Side-chain changes in an antibody Fv against an Actinoplanes Ig-like domain-containing protein

The target is an Ig-like domain-containing protein from Actinoplanes, possibly a single domain of it: MLALLGVLAGCSGTEDRATPAPSTAVPSAKAGFGGPTPTPVPATEVEESRFRTPTQNIACVLTDSEVRCDIVRKKWSAPSKPSDCSLDWGNGMAVSDGKATFTCAGDTVVGTSTSTLKYGRAVRSGTVRCDSVHTGLTCKDEETGHGFTLASGKYELF

The starting binder is an antibody Fv: VH: QVQLVQSGAEVKKPGASVKVSCKGSGYIFRLYILHWVRQAPGQRLEWIGEISPSRDEAKYNQKFKGRVTLTVDISASTAYMELSSLRSEDTAVYYCARATFPTAPGVKLRIWGQGTLVTVSS VL: DVVMTQSPLSLPVTPGEPASISCRSSQSLVTDSGNTRLNWYLQKPGQSPQLLIYGASDRASGVPDRFSGSGSGTDFTLKISRVEAEDVGVYYCMQHLQIPYTFGQGTKVEIK

Here is the predicted structure of the unmutated complex.
């Protein structure tokens, strides 16, 4: 079912696919890569959220002003593995203590999700919020401004 | 809210064993390494060991080799520290502490239990 | 084991005045990646320890900016720019470069 479907223009399916909409001469402030994010939508406040993006490519655990997200399918390469990482590298990112980093982990948060963070929605725990849009997932500490954006085609640590 | 709640104080005789529990709540227990640290009266903090719940793997301070066992029960979100062959110098407050997950480099012990006083006396 | 040595062990201070605590390690705490495996903890009277500084100089979330850490290699300093009554307690440096992780002796900060 390739609901890609004209409606795929709708709500789900292709978070990491190129969209045909170059006609969007949108002002520079938008969620995702590059530039300041727009005025955020209201975030759902939670103590904990175990969520995935609509295509299930990214899974996250958000709690206690920190978040960890793992990505399943990516077309980019992580930076060189640090010498003090003896585990898996490059498959996830975290925001903790107001800073964004790659993870060094021997497990995964993929498969822990109890909900889907639909495109256009946001969730927050303490100082960290995550915003889901079709071009990627952005998680940021709102006090420091540091965070990451993840998608299958690109990542950014900021 | 993230919490670590420990079992109550214990009084033991030399040669006995003690098992201290540490129940985590407000987070996914298996994703965070737990550490055990003790403090004898008037003394510095002393690291006992750590356990990864997801890997069920523990690392120990060799000072306690053969006397300490760290275990977890993921379904109960509880970690245990058992110390055997107790001596009077094992009298201390025993803490569990949650590190940041190995998703961040290094060990940052941000969340601590309230401590469990273990008194070893004849 | 990496030996951690603090000075002074007792530090009476007047409120509003600065305080400075030294910590020295028996070997370098810097990883090949340039990260420094040195944390500072505060244990207030009757409480569990709380993280203040990690990576020698980074403040943990919620820690006031009157606390600052510095140093590299083997010599580290924690400074409190203006001591407040709530800052009393015992300060510990901790290395986490290699097992067993080890703490300094502690520096008791108290109001004189």
């Amino acid at each position: 079912m390739l609901a890609l479907l004209g409606v795929l223009a709708g709500c789900s399916g292709t978070e990491d696919r190129a969209t045909p909409a170059p006609s969007t001469a949108v002002p520079s402030a938008k969620a995702g890569f590059g530039g300041p994010t727009p005025t955020p939508v209201p975030a759902t406040e939670v103590e904990e959220s175990r969520f995935r993006t609509p295509t299930q490519n990214i899974a996250c655990v958000l709690t206690d002003s920190e978040v960890r997200c793992d990505i399943v399918r990516k077309k980019w390469s992580a930076p060189s593995k640090p010498s003090d990482c003896s585990l898996d590298w490059g498959n996830g990112m975290a925001v903790s203590d107001g800073k964004a980093t790659f993870t060094c982990a021997g497990d995964t948060v993929v498969g822990t999700s109890t909900s889907t963070l639909k495109y256009g929605r946001a969730v927050r725990s303490g100082t960290v919020r995550c915003d889901s849009v079709h071009t990627g997932l952005t998680c940021k500490d709102e006090e420091t401004g540091h965070g990451f954006t993840l998608a299958s085609g690109k990542y950014e640590l900021f | 809210q993230v919490q670590l709640v420990q079992s109550g104080a214990e009084v033991k005789k030399p040669g006995a064993s003690v098992k201290v529990s540490c129940k985590g709540s407000g987070y996914i227990f298996r994703l965070y390494i737990l550490h055990w640290v003790r403090q004898a009266p008037g003394q510095r903090l002393e690291w006992i060991g750590e356990i990864s719940p997801s890997r069920d793997e523990a690392k120990y301070n060799q000072k306690f080799k053969g006397r300490v066992t760290l275990t977890v029960d993921i379904s109960a979100s509880t970690a245990y520290m058992e110390l055997s062959s107790l001596r009077s110098e094992d009298t201390a407050v025993y803490y569990c502490a949650r590190a940041t997950f190995p998703t961040a480099p290094g060990v940052k012990l941000r969340i601590w239990g309230q401590g469990t006083l273990v008194t070893v006396s004849s | 084991d990496v030996v951690m040595t603090q000075s002074p062990l007792s530090l009476p201070v007047t409120p509003g005045e600065p305080a400075s605590i030294s910590c020295r390690s028996s070997q370098s705490l810097v990883t090949d990646s340039g990260n420094t495996r040195l944390n500072w903890y505060l244990q207030k009277p009757g409480q569990s320890p709380q993280l203040l500084i990690y990576g020698a100089s980074d403040r943990a979330s919620g820690v006031p900016d009157r606390f600052s850490g510095s140093g590299s290699g083997t010599d580290f300093t924690l400074k409190i720019s203006r001591v407040e009554a709530e800052d009393v307690g015992v300060y510990y440096c901790m290395q986490h470069l290699q097992i067993p992780y080890t703490f300094g002796q502690g520096t008791k900060v108290e109001i004189k």

Binder residues carry the label HC or LC, for heavy or light chain, and unlabelled residues belong to the target. Numbering is sequential along each chain, with no antibody scheme applied. The structures and binding effects below may be plausible, but all are computed and none is measured.

The site combines strands and loops and is rich in acidic residues. In the starting design, HC R98 forms a salt bridge with E66, HC K108 and HC R110 with D97, and LC R37 with D84. The charges run the other way where LC D58 meets K99. HC I28 rests on R50 and V61, HC F101 lies against R68, and the backbone of HC P102 hydrogen bonds to that of C104. This design is our first running best.

Round 1 changes P to D at HC position 105, in CDR-H3. The variant shows improved predicted binding. Proline has no lasting contact with the target, whereas aspartate lies against K99 and forms a salt bridge with it. HC K108 also gains a hydrogen bond to S96. Giving the target lysine a negative partner probably helps, though removing proline may also let the loop settle differently. The change is carried forward.

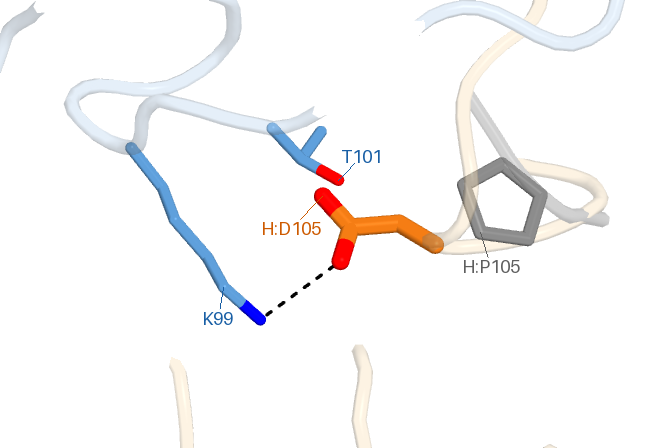
P to D at HC position 105 near K99 and T101, with the old side chain gray, the new one orange and target residues blue. Dashes in these pictures mark polar contacts in a single prediction; the description keeps to bonds found in a majority of the models.

In round 2, L to H at HC position 31 leaves predicted binding about where it was. This CDR-H1 leucine touches V109, and histidine reaches V61 and T112 as well. Its neighbours also add packing, but more contact need not mean a better complex. We keep leucine.

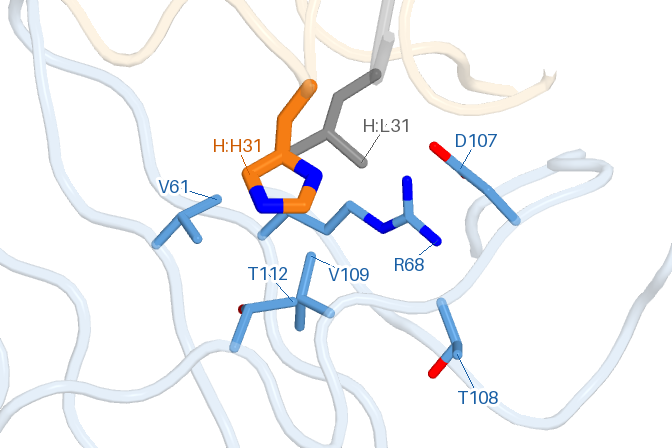
L to H at HC position 31, with V61, V109 and T112 among the target residues shown.

Round 3 introduces P to Q at HC position 102 together with D to P at HC position 105, and predicted binding declines. HC P102 sits against C104 and A105 and makes the backbone hydrogen bond to C104. Glutamine loses all of this and only grazes S96 and T101. The restored HC P105 lies against D84, C85 and C104, giving up the salt bridge to K99. Either CDR-H3 change could be responsible, and neither is kept.

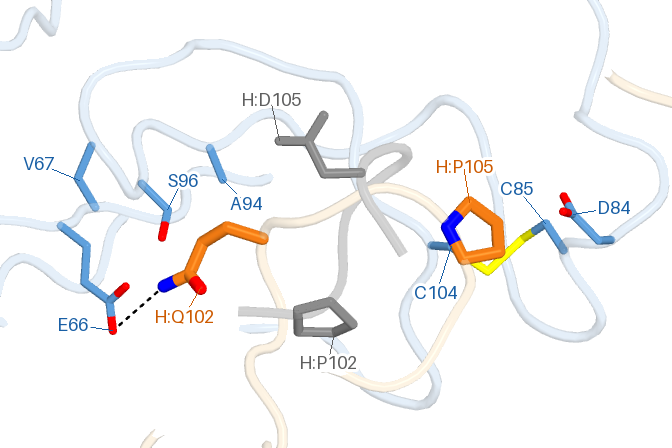
P to Q at HC position 102 and D to P at HC position 105, near D84, C85, S96 and C104.

In round 4, upon changing T to H at LC position 31, the complex is predicted to form less readily. Threonine, in CDR-L1, only brushes D84, while histidine packs against it and adds a hydrogen bond. Elsewhere, HC S54 loses its hydrogen bond to D107. The local contacts do not explain the decline. Threonine stays.

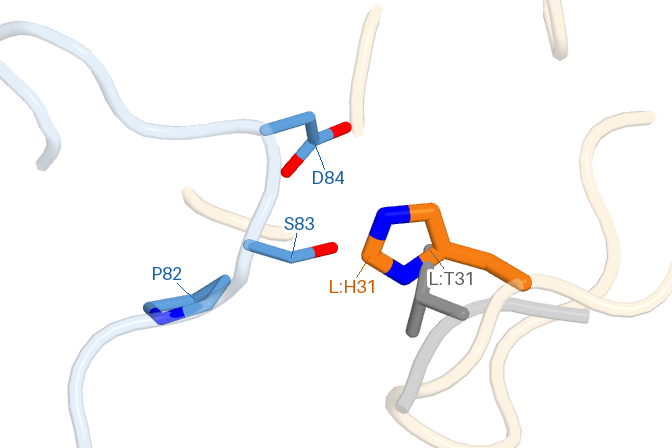
T to H at LC position 31, beside P82, S83 and D84.

For round 5, our model estimates that K in place of P at HC position 102 diminishes binding. Lysine keeps the backbone hydrogen bond and packing at C104 but loses A105, and HC D105 stops packing against K99. Since this change comes alone, we can infer that proline offers something beyond the hydrogen bond, perhaps a compact fit or a restrained loop. Proline stays.

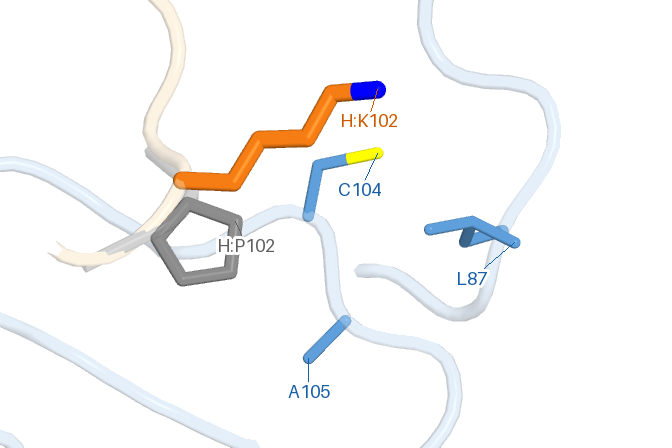
P to K at HC position 102, with L87, C104 and A105.

Round 6 combines R to S at HC position 55 with S to H at LC position 61. The variant shows essentially unchanged predicted binding. In CDR-H2, serine gives up the arginine's contacts with L87 and G106. In CDR-L2, histidine keeps the backbone hydrogen bond to D97, lies against S65 and T127, and hydrogen bonds to S65. The gains and losses may cancel, or both may be minor. Neither change is kept.

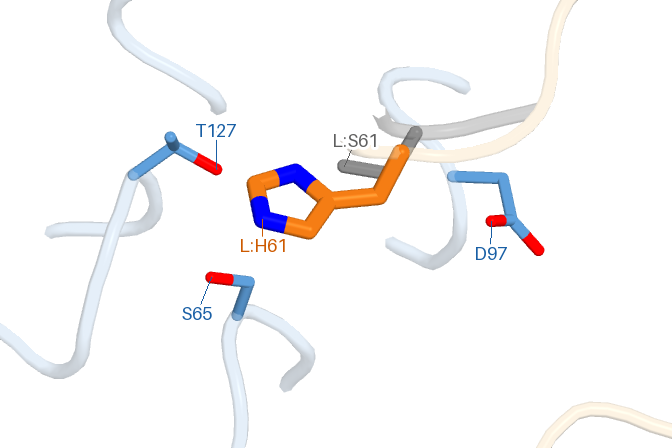
S to H at LC position 61, with S65, D97 and T127.

In round 7, I to L at HC position 111, when placed in the running best, leaves computed binding much as it was. This CDR-H3 isoleucine skims D64, and leucine has no persistent contact. The position seems too peripheral for a difference in branching to matter, and isoleucine remains.

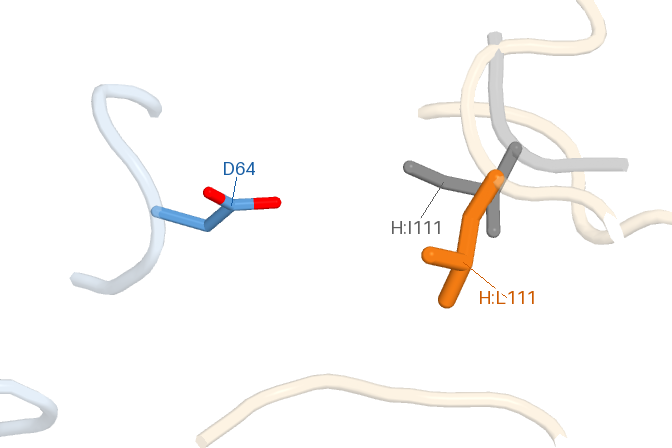
I to L at HC position 111, near D64.

When round 8 introduces Y to F at HC position 27 and L to I at HC position 31, predicted binding holds steady. Both positions lie in CDR-H1. Either aromatic ring only just reaches E48, which suggests that the tyrosine hydroxyl adds little. Isoleucine keeps V109 and adds V61 and D107, yet as with histidine the wider contact brings no clear benefit. The running best stands.

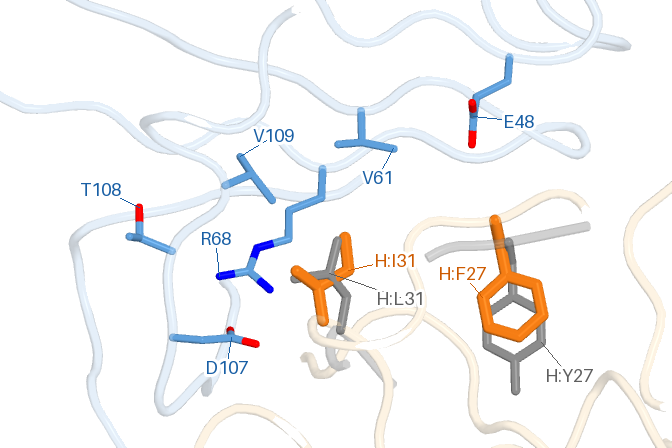
Y to F at HC position 27 and L to I at HC position 31, near E48, V61, D107 and V109.

In round 9, upon changing F to V at HC position 101, the complex is predicted to form more readily. The CDR-H3 phenylalanine spreads across V61, E66, V67 and R68, while valine sits against E66 and A94. CDR-H1 adjusts too: HC I28 gains T112, HC L31 trades V109 for D107, and HC Y32 loses its hydrogen bond to E66. HC D105 also loses its packing on K99. A small branched side chain may fit among these partly charged strand residues more easily than a bulky ring. Valine is carried forward.

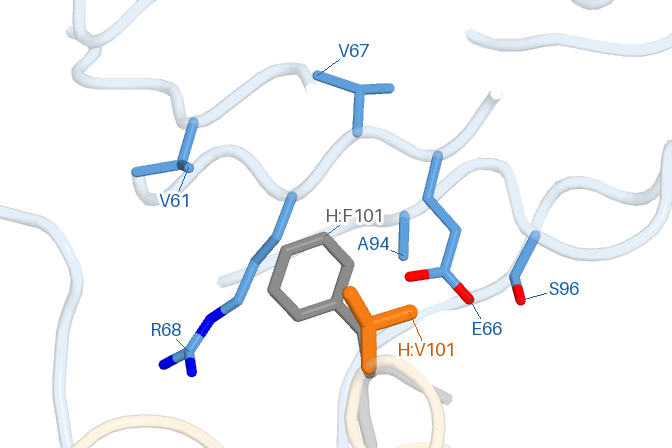
F to V at HC position 101, with V61, E66, V67, R68 and A94.

For round 10, our model estimates that S to E at LC position 33 does not appreciably change binding. Serine, in CDR-L1, already hydrogen bonds to S83, including its backbone. Glutamate does the same and adds packing on P82 and S83, but LC T31 loses a hydrogen bond it now makes to D84. The trade appears even, and serine stays.

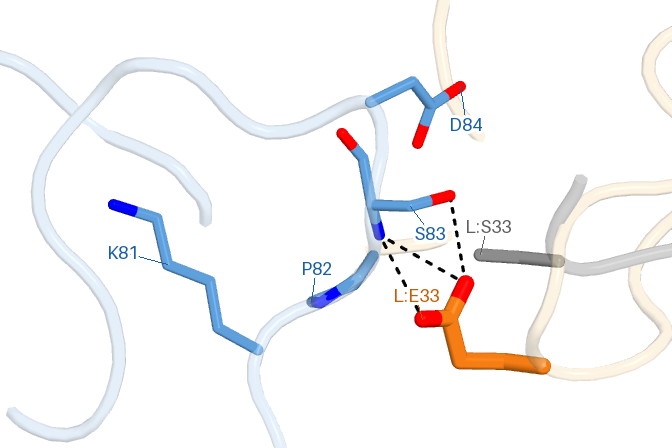
S to E at LC position 33, beside K81, P82, S83 and D84.

Round 11 pairs K to R at HC position 108 with Y to R at LC position 54. The variant shows improved predicted binding. HC R108, in CDR-H3, retains the lysine's salt bridge to D97. LC R54, a framework residue, lies against D97 as tyrosine does and also reaches K99, while LC D58 loses its salt bridge to K99. Additional positive charge around D97 is a plausible benefit, but we cannot divide the credit between the changes. Both are carried forward.

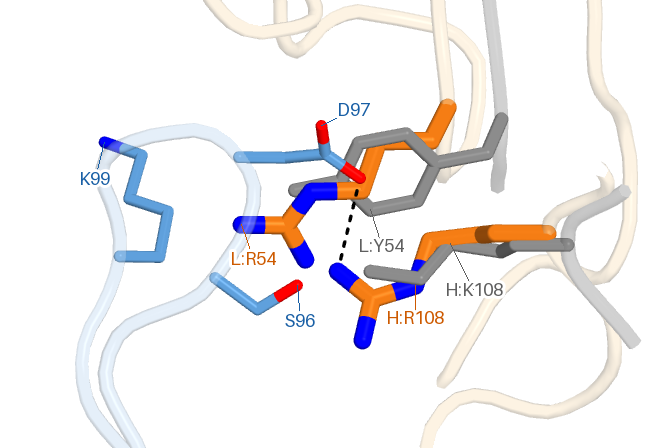
K to R at HC position 108 and Y to R at LC position 54, with S96, D97 and K99.

In round 12, R to K at HC position 55 and V to F at HC position 101, placed together in the running best, shift predicted binding unfavorably. Lysine keeps the contact with L87 and adds G106. Phenylalanine regains V61 and V67 but gives up A94, and HC P102 loses contact with R68. Round 9 makes the ring the likelier cause, although lysine is not tested alone. Neither change is kept.

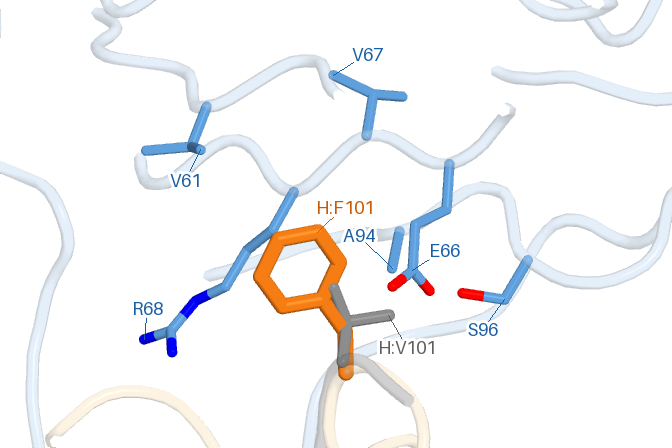
V to F at HC position 101, with V61, E66, V67, R68 and A94.

When round 13 introduces T to S at LC position 31, predicted binding holds steady. Threonine here both touches D84 and hydrogen bonds to it, and serine keeps the bond alone. LC S33 also replaces LC N35 as a partner of D84. Together with round 4, this suggests that a small hydroxyl side chain suits the position better than histidine. We keep threonine.

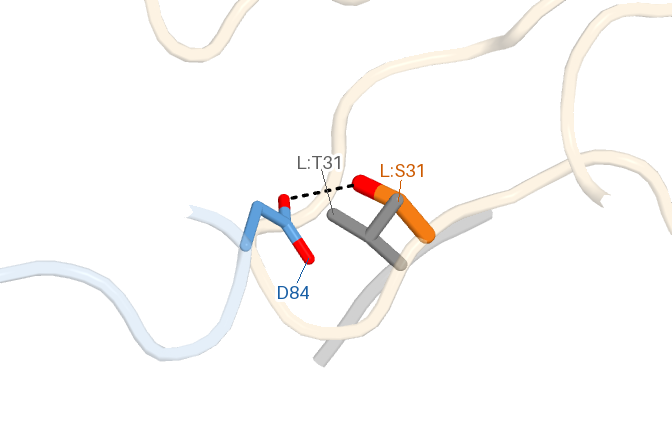
T to S at LC position 31, beside D84.

In round 14, upon changing D to Y at LC position 58, the complex is expected to form about as readily. This CDR-L2 aspartate no longer has a stable target contact, and tyrosine finds none either, which probably explains why such different side chains perform alike. Aspartate stays.

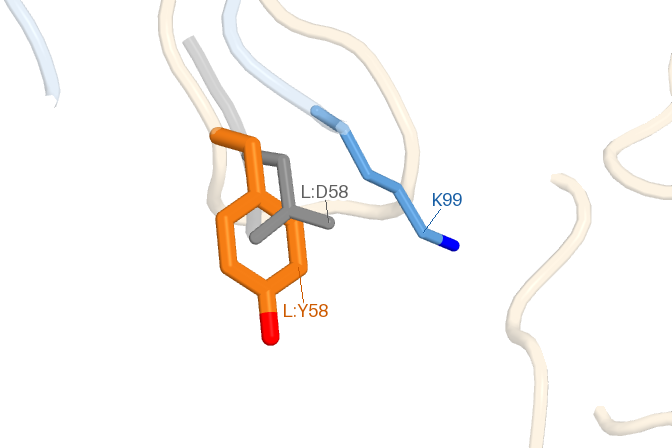
D to Y at LC position 58, near K99.

For round 15, our model estimates that R to W at HC position 55 makes little difference to binding. Arginine rests on L87, whereas tryptophan rests on G106. Positive charge seems unnecessary at this CDR-H2 position, but a large ring offers no advantage, so arginine remains.

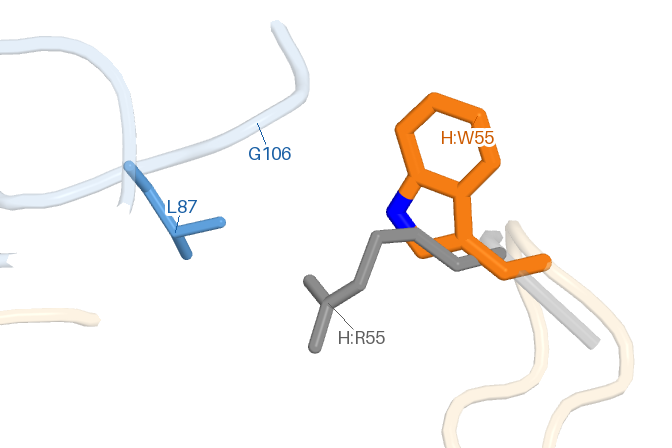
R to W at HC position 55, with L87 and G106.

Round 16 changes P to M at HC position 102. The variant shows greatly reduced predicted binding. Methionine touches C104 and keeps the backbone hydrogen bond, but loses the proline's packing on R68 and A105. Hydrogen bonds vanish across the interface, from HC Q1 to E47, HC S54 to D107 and LC T31 to D84. New salt bridges from HC R30 to D107 and HC R55 to D88 do not compensate. Proline may hold CDR-H3 in a shape that seats the whole Fv, and it stays.

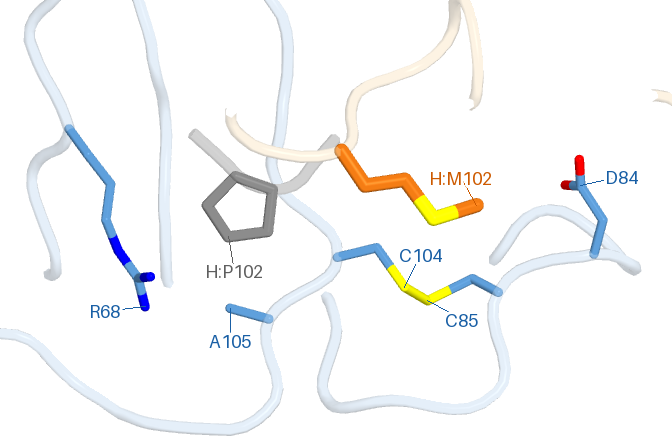
P to M at HC position 102, with R68, D84, C85, C104 and A105.

The overall best is the design from round 11, which carries HC V101, HC D105, HC R108 and LC R54. It is predicted to bind far better than the start, and its interface is modelled with confidence.

Its sequence is: VH: QVQLVQSGAEVKKPGASVKVSCKGSGYIFRLYILHWVRQAPGQRLEWIGEISPSRDEAKYNQKFKGRVTLTVDISASTAYMELSSLRSEDTAVYYCARATVPTADGVRLRIWGQGTLVTVSS VL: DVVMTQSPLSLPVTPGEPASISCRSSQSLVTDSGNTRLNWYLQKPGQSPQLLIRGASDRASGVPDRFSGSGSGTDFTLKISRVEAEDVGVYYCMQHLQIPYTFGQGTKVEIK

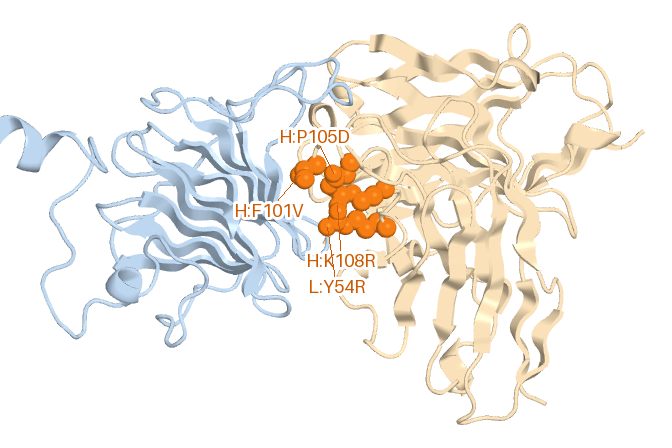
The whole final complex, with the target pale blue, the binder pale orange and side chains that differ from the start as orange spheres.

Against this target, the predictions favor a compact CDR-H3 contact surrounded by partners for the acidic residues. HC R98 pairs with E66, HC R108 with D97, and HC R110 with D64, E66 and D97, while LC R37 and nearby polar side chains meet D84. Of these arginines, only HC position 108 is varied, and it is favored jointly with LC R54. HC position 101 prefers the small hydrophobic valine, and HC position 102 prefers proline, set against A105 and bonded through its backbone to C104. Aspartate is favored over proline at HC position 105, although its salt bridge to K99 is not a steady feature of the final model.

The predictions argue against long flexible side chains at HC position 102, phenylalanine at HC position 101, and histidine at LC position 31, where threonine or serine serves. HC positions 27, 31, 55 and 111 and LC positions 33, 58 and 61 appear more tolerant, and added contact there brings no clear predicted gain.